Scientist: The target is the Sm domain of LSM complex subunit lsm4 from Schizosaccharomyces pombe.

Target sequence: LPLTLLNATQGRPILVELKNGETFNGHLENCDNYMNLTLREVIRTMPDGDKFFRLPECYIRGNNIKYLRIQDEV

Starting minibinder: DNGGEDIVINIGNPTKEEMKKVMKFMEKILDYAEKKLGKDKDDIVEAREVLGKLIGEKLSDKEEDELFYILVILYLKILAKLRE

Predicted structure:
């Protein structure tokens, strides 16, 4: 079992940018049929700069999502 | 990171290049997910079907966008299951 594939899928956060420009970097726990996401251990970054907040959990509604960063390490 | 490049996808208006890259990533993930989770899982079976349509059928731009959106949802669902 290749370690690089396991690390790419199990230990890496995803990055979500909302239509308002905020970004959420965290571990994906759940996605439903409407692209509503539950993330854990999230770093929320404000659209206008250098402010960030650490959240233990957050819920993101799919209709707010503008960009999704997809990792090509799998 | 292990040397790969991230792809940023505009969810509401993905480009053809973004779609092709995601479909390539999805092929890799489905191979791994089948080994870890079993190939008869609903999300994996559905993802194979959607990917097959995107690759093998002549689709209007609207049909392609709708199926790609579903593929992204299935990718995220599978990723969440693999996180454990």
């Amino acid at each position: 079992l290749p370690l690089t594939l396991l690390n790419a899928t199990q230990g890496r956060p995803i990055l979500v940018e909302l239509k308002n420009g905020e970004t959420f970097n965290g571990h994906l726990e759940n996605c439903d049929n409407y692209m509503n996401l539950t993330l854990r251990e999230v770093i929320r970054t404000m659209p206008d700069g250098d402010k960030f907040f650490r959240l233990p959990e957050c819920y993101i509604r799919g209709n707010n999502i503008k960009y999704l960063r997809i990792q090509d390490e799998v | 990171d292990n040397g790969g490049e991230d792809i940023v996808i505009n969810i509401g208006n993905p480009t053809k290049e973004e779609m092709k890259k995601v479909m390539k990533f999805m092929e890799k993930i489905l191979d791994y997910a089948e080994k870890k989770l079993g190939k008869d899982k609903d999300d994996i079976v559905e993802a194979r079907e959607v990917l097959g349509k995107l690759i093998g059928e002549k689709l209007s731009d609207k049909e392609e966008d709708e199926l790609f959106y579903i593929l992204v949802i299935l990718y995220l669902k599978i990723l969440a299951k693999l996180r454990e």

Colleague: All structures and binding effects here are computed predictions, not measurements.

Scientist: What is the expected outcome of the binder substitutions I7W/Y75W?

Colleague: Binding is likely impaired relative to the start. W7 keeps the strand's backbone hydrogen bond to target I70 and now lies against I70 and D72, while helical W75 still meets I70. Binder F25 loses target D72, so the two large rings may crowd this patch.

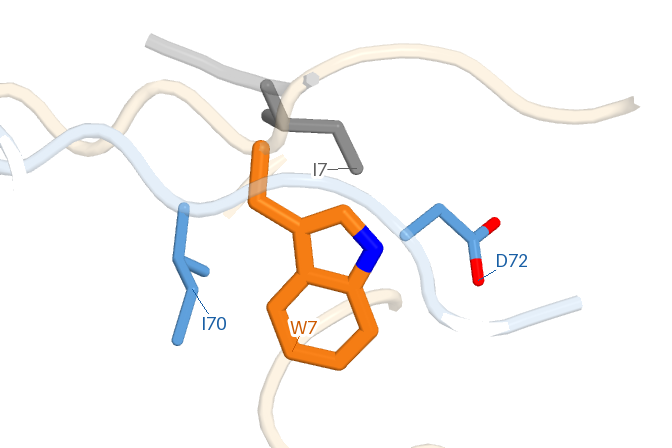
I7W beside target I70 and D72, with the old side chain gray, the new orange and target residues blue. Only one of the repeated predictions is pictured each time, with dashes for its possible hydrogen bonds; the text goes by what most predictions agree on, which may be fewer bonds.

Scientist: Good or bad for binding: D1H/I73K?

Colleague: Bad, by prediction. Binder position 1 has no steady contact either way. Helical I73 rested on target N33 and M35; lysine bonds to N33's backbone but leaves M35, as does binder I11. A charge probably suits that nonpolar side chain poorly.

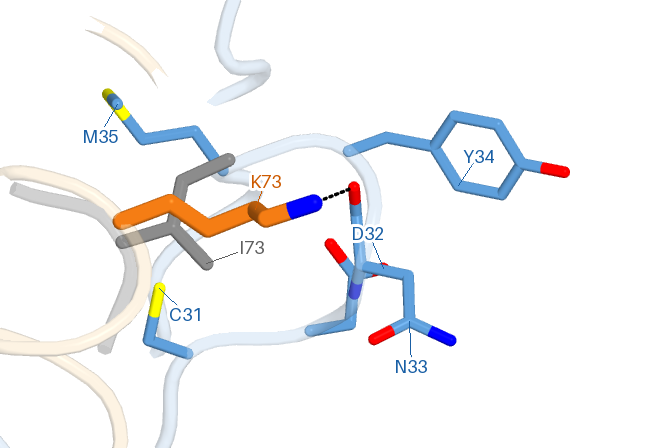
I73K with target C31 through M35.

Scientist: Would D1M/Y69L bind weaker or stronger than the start?

Colleague: Weaker, the prediction says. Binder residue 1 remains free, and helical L69 meets target M35 as tyrosine did. Binder V8 loses target R69, but other contacts form, leaving no clear explanation.

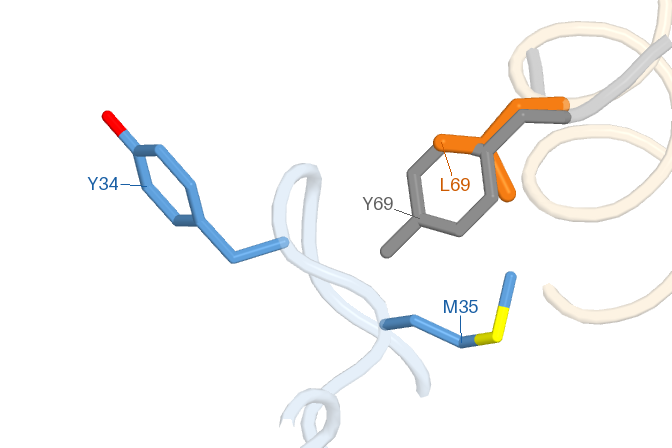
Y69L near target Y34 and M35.

Scientist: What should we expect from D6R/Y32E/Y69Q?

Colleague: Binding is predicted to suffer. On the binder's strand, R6 hydrogen-bonds to target Q71 but brings positive charge beside target R69. Binder Q69 only grazes target M35, and E32 has no steady partner. Charge repulsion may contribute, though this step doesn't isolate it.

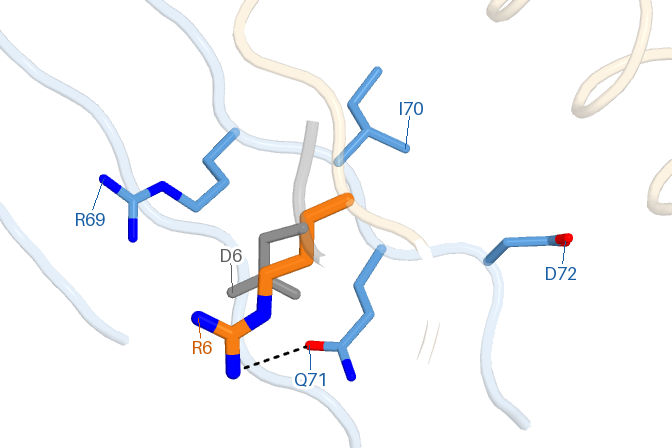
D6R alongside target R69 through D72.

Scientist: Is V8T/I11P/E84Q good or bad?

Colleague: Very bad, as modelled, with no reliable bound arrangement. Binder I11, just past the strand, nestled against target M35, K66 and L68 and paired with K66's backbone. Proline lacks an amide hydrogen and restricts the backbone, making it my suspect among the three.

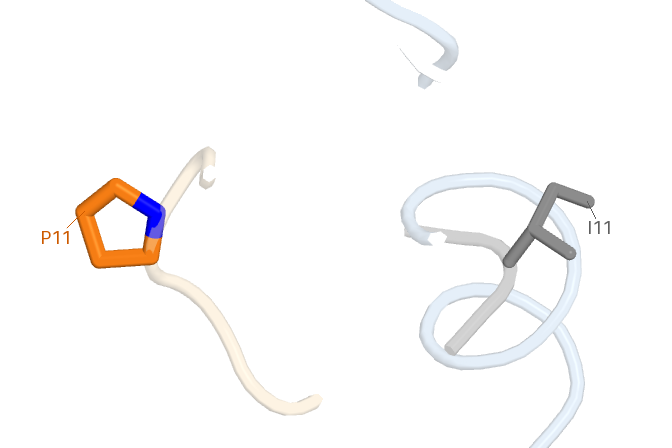
I11P, with the old binder laid onto the new pose and no target residue near enough to draw.

Scientist: Weaker or stronger with V8T/I73V?

Colleague: Stronger, by prediction, so this becomes the working design. Binder position 8 shifts from target R69 to Y67, and V73 retains target N33 and M35. Threonine favors strands, while valine keeps the helix contact nonpolar with less bulk. Either could be responsible.

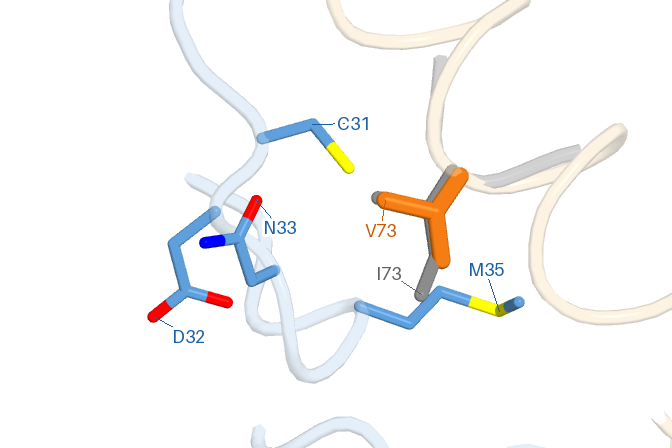
I73V with target C31, D32, N33 and M35.

Scientist: How should N10E/V73W/L76M compare with the working design?

Colleague: Binding is expected to be greatly impaired, and the binder cannot be placed confidently. Its N10 lay against target Y67, V73 against N33 and M35, and L76 among L28, C31 and L68. Tryptophan may overfill its site, or flexible methionine may fit less snugly, but the effects cannot be separated.

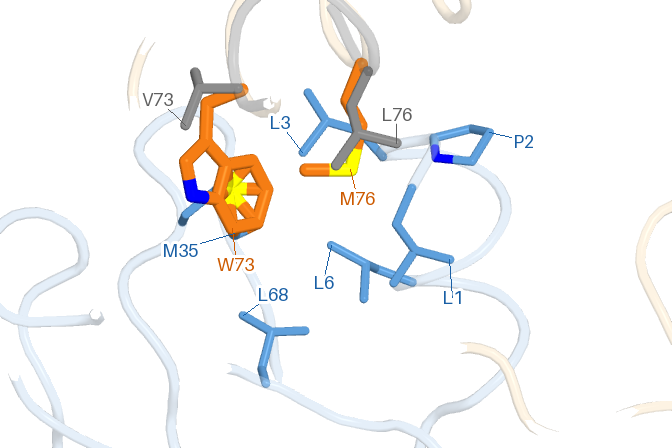
L76M and V73W, with the old binder laid onto the new pose, near target L1, P2, L3, L6, M35 and L68.

Scientist: Good or bad: E5A/T8E/I9W?

Colleague: Predicted to be very bad, with no dependable complex. Binder E5 and I9 made backbone bonds to target D72 and L68, and binder T8 touched target Y67. Replacing two beta-branched residues, one with a bulky ring, plausibly disrupts the strand pairing.

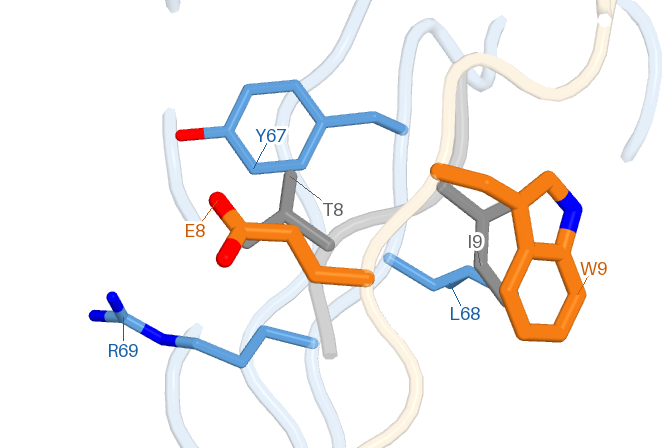
I9W and T8E beside target Y67, L68 and R69.

Scientist: Would E5G/N10D/R83N bind weaker or stronger?

Colleague: Slightly weaker, as computed. Binder G5 keeps the backbone bond to target D72, D10 adds a salt bridge to target K66, and N83 trades target Q10's backbone for L28's. Binder I7 and F25 lose their packing against target I70, which, with glycine's flexibility, may outweigh the gains.

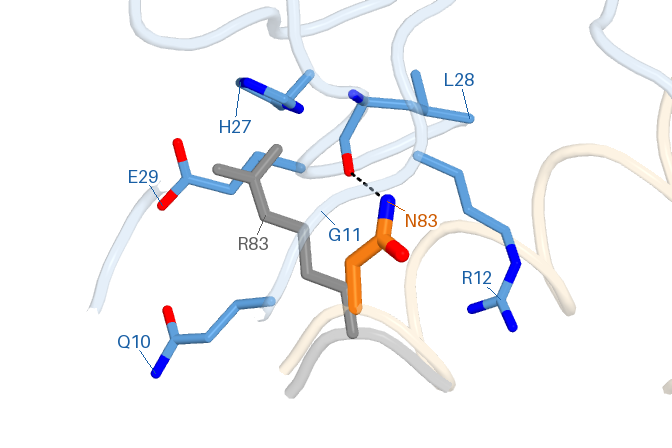
R83N amid target Q10 through R12 and H27 through E29.

Scientist: What is the outlook for K28Y/Y69N?

Colleague: Far weaker predicted binding, without a trustworthy pose. Tyrosine cannot maintain binder K28's salt bridge to target D72, and small, polar asparagine offers target M35 little cover. Either loss could matter.

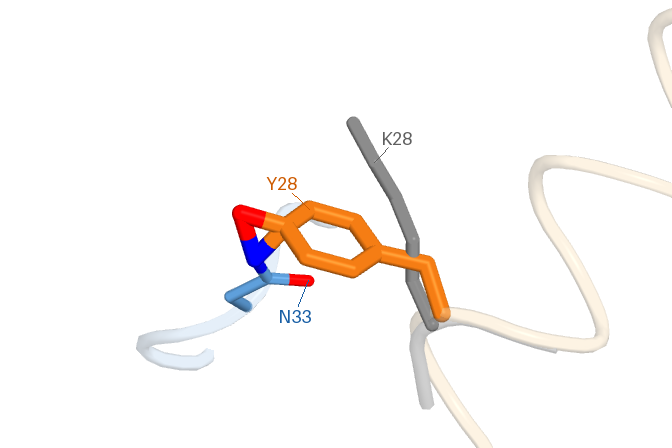
K28Y, with the old binder laid onto the new pose, near target N33.

Scientist: Is N2R/Y69I good or bad?

Colleague: Neither, by prediction, so the working design stays. Binder R2, in a loop, brushes target L1 and T4, while I69 only skims target M35. An aromatic ring at 69 thus seems dispensable, at least in this combination.

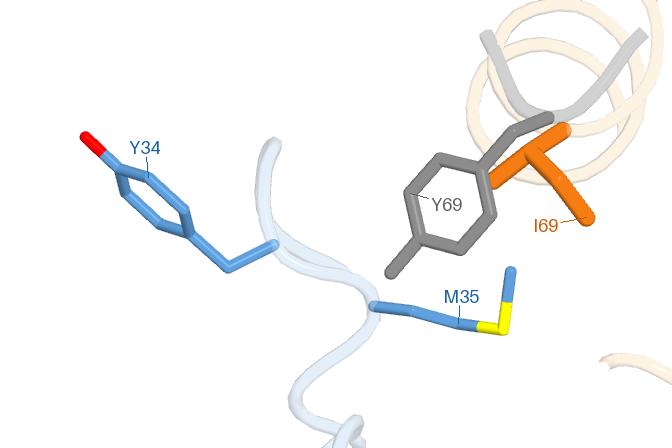
Y69I near target Y34 and M35.

Scientist: Weaker or stronger with E57Q/R83N/E84Q?

Colleague: Roughly equal in prediction, and not carried forward. Binder position 57 has no steady contact. At the helix end, N83 leaves target Q10 to bond with the backbones of target R12 and L28, while binder Q84 bonds to target E29's backbone. Packing lost elsewhere may offset these bonds.

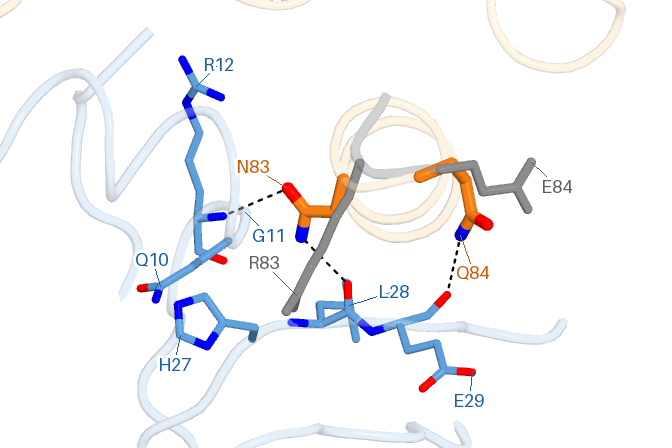
R83N and E84Q with target Q10 through R12 and H27 through E29.

Scientist: What is expected of K28R/R83N/E84Q?

Colleague: Slightly improved predicted binding, and all three substitutions are kept. Binder R28 preserves the salt bridge to target D72 and also reaches V74. Binder N83 bonds as in the previous step, while Q84 hardly meets target E29. The comparison points toward arginine, although that step also carried E57Q.

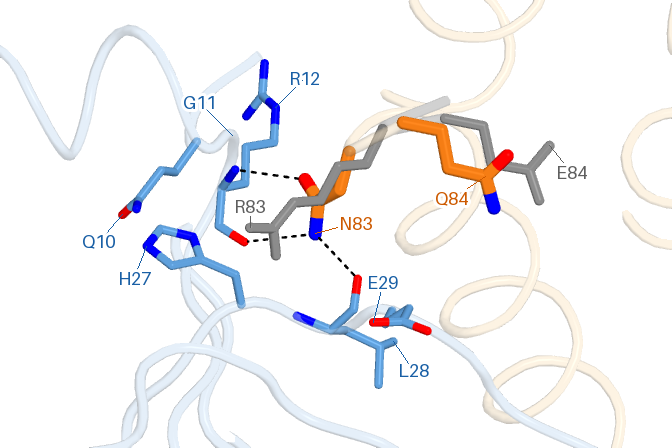
R83N and E84Q beside target Q10 through R12 and H27 through E29.

Scientist: Good or bad on top of that: G12E/I29Y/I70R?

Colleague: Mildly good, as modelled, giving a new working design. The binder's loop residue E12 forms a salt bridge with target K19, and its helical R70 hydrogen-bonds to target N33, where isoleucine had no steady contact. Binder Y29 remains peripheral. The new polar pairings plausibly help, though neither is tested alone.

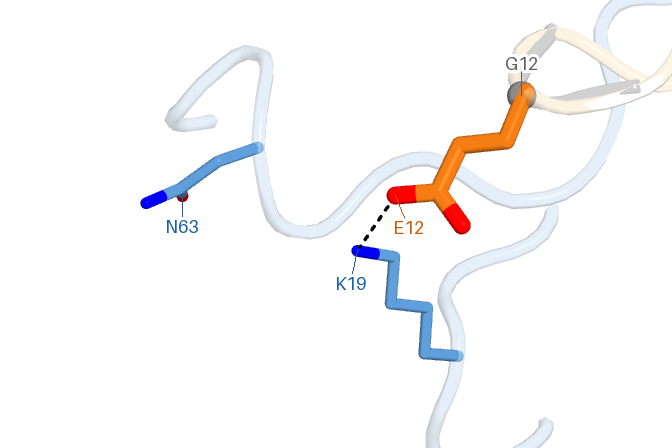
G12E with target K19 and N63.

Scientist: Would I7K/Y29L/K77H bind weaker or stronger?

Colleague: Much weaker, by prediction. Binder K7 keeps its backbone bond to target I70, and L29 meets target D72. Helical H77 exchanges a hydrogen bond to target N33 for bonds to the C31 and D32 backbones. Meanwhile, binder D6, I9 and I11 lose packing against target R69, I70 and K66 respectively. The strand may sit less well, though the contacts hardly explain so large a drop.

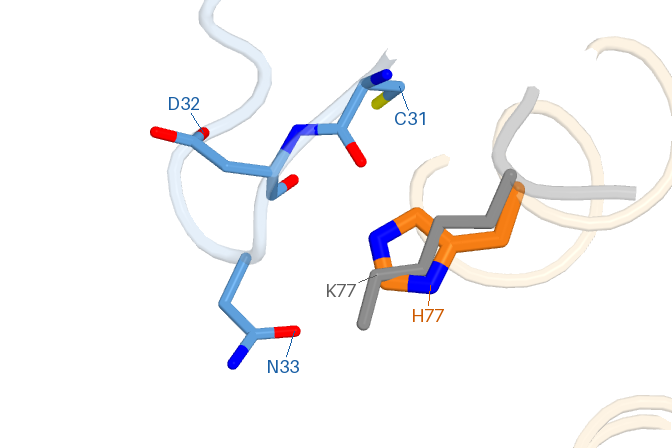
K77H beside target C31, D32 and N33.

Scientist: Which design comes out best overall?

Colleague: The one carrying V8T/G12E/K28R/I29Y/I70R/I73V/R83N/E84Q, predicted to bind far better than the start, with a confidently modelled interface.

Final sequence: DNGGEDITINIENPTKEEMKKVMKFMERYLDYAEKKLGKDKDDIVEAREVLGKLIGEKLSDKEEDELFYRLVVLYLKILAKLNQ

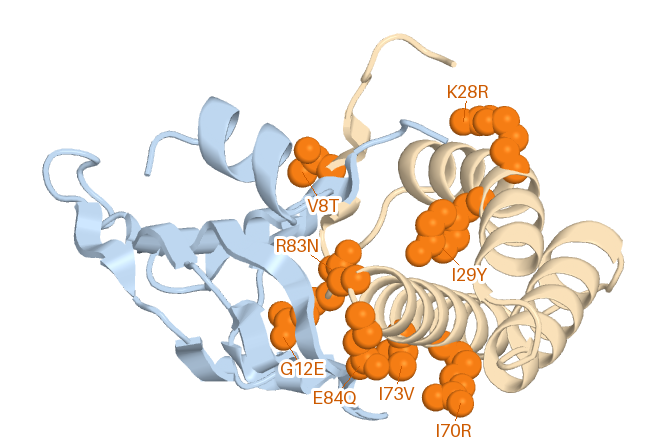
The final complex, with the target pale blue, the binder pale orange and side chains differing from the start as orange spheres.

Scientist: So what does this target want from a binder?

Colleague: The predictions favor backbone pairing from binder positions 5, 7, 9 and 11 to target D72, I70, L68 and K66, with isoleucines at 7, 9 and 11 and threonine at 8. Alongside, a helix covers the nonpolar surface around target L28, M35 and L68 using binder V72, V73, L76, L79 and A80. Binder position 69 also faces M35, with tyrosine retained and isoleucine apparently tolerated.

Around that core, they favor complementary polar groups: binder E12 for target K19, R28 for target D72, R70 and K77 for target N33, and N83 for target L28's backbone.

They disfavor variants with tryptophan in the binder's strand, proline at 11, positive charge at 6 or 7, lysine or tryptophan at 73, or a polar amide at 69. Each came with other substitutions, so these cautions remain inferences.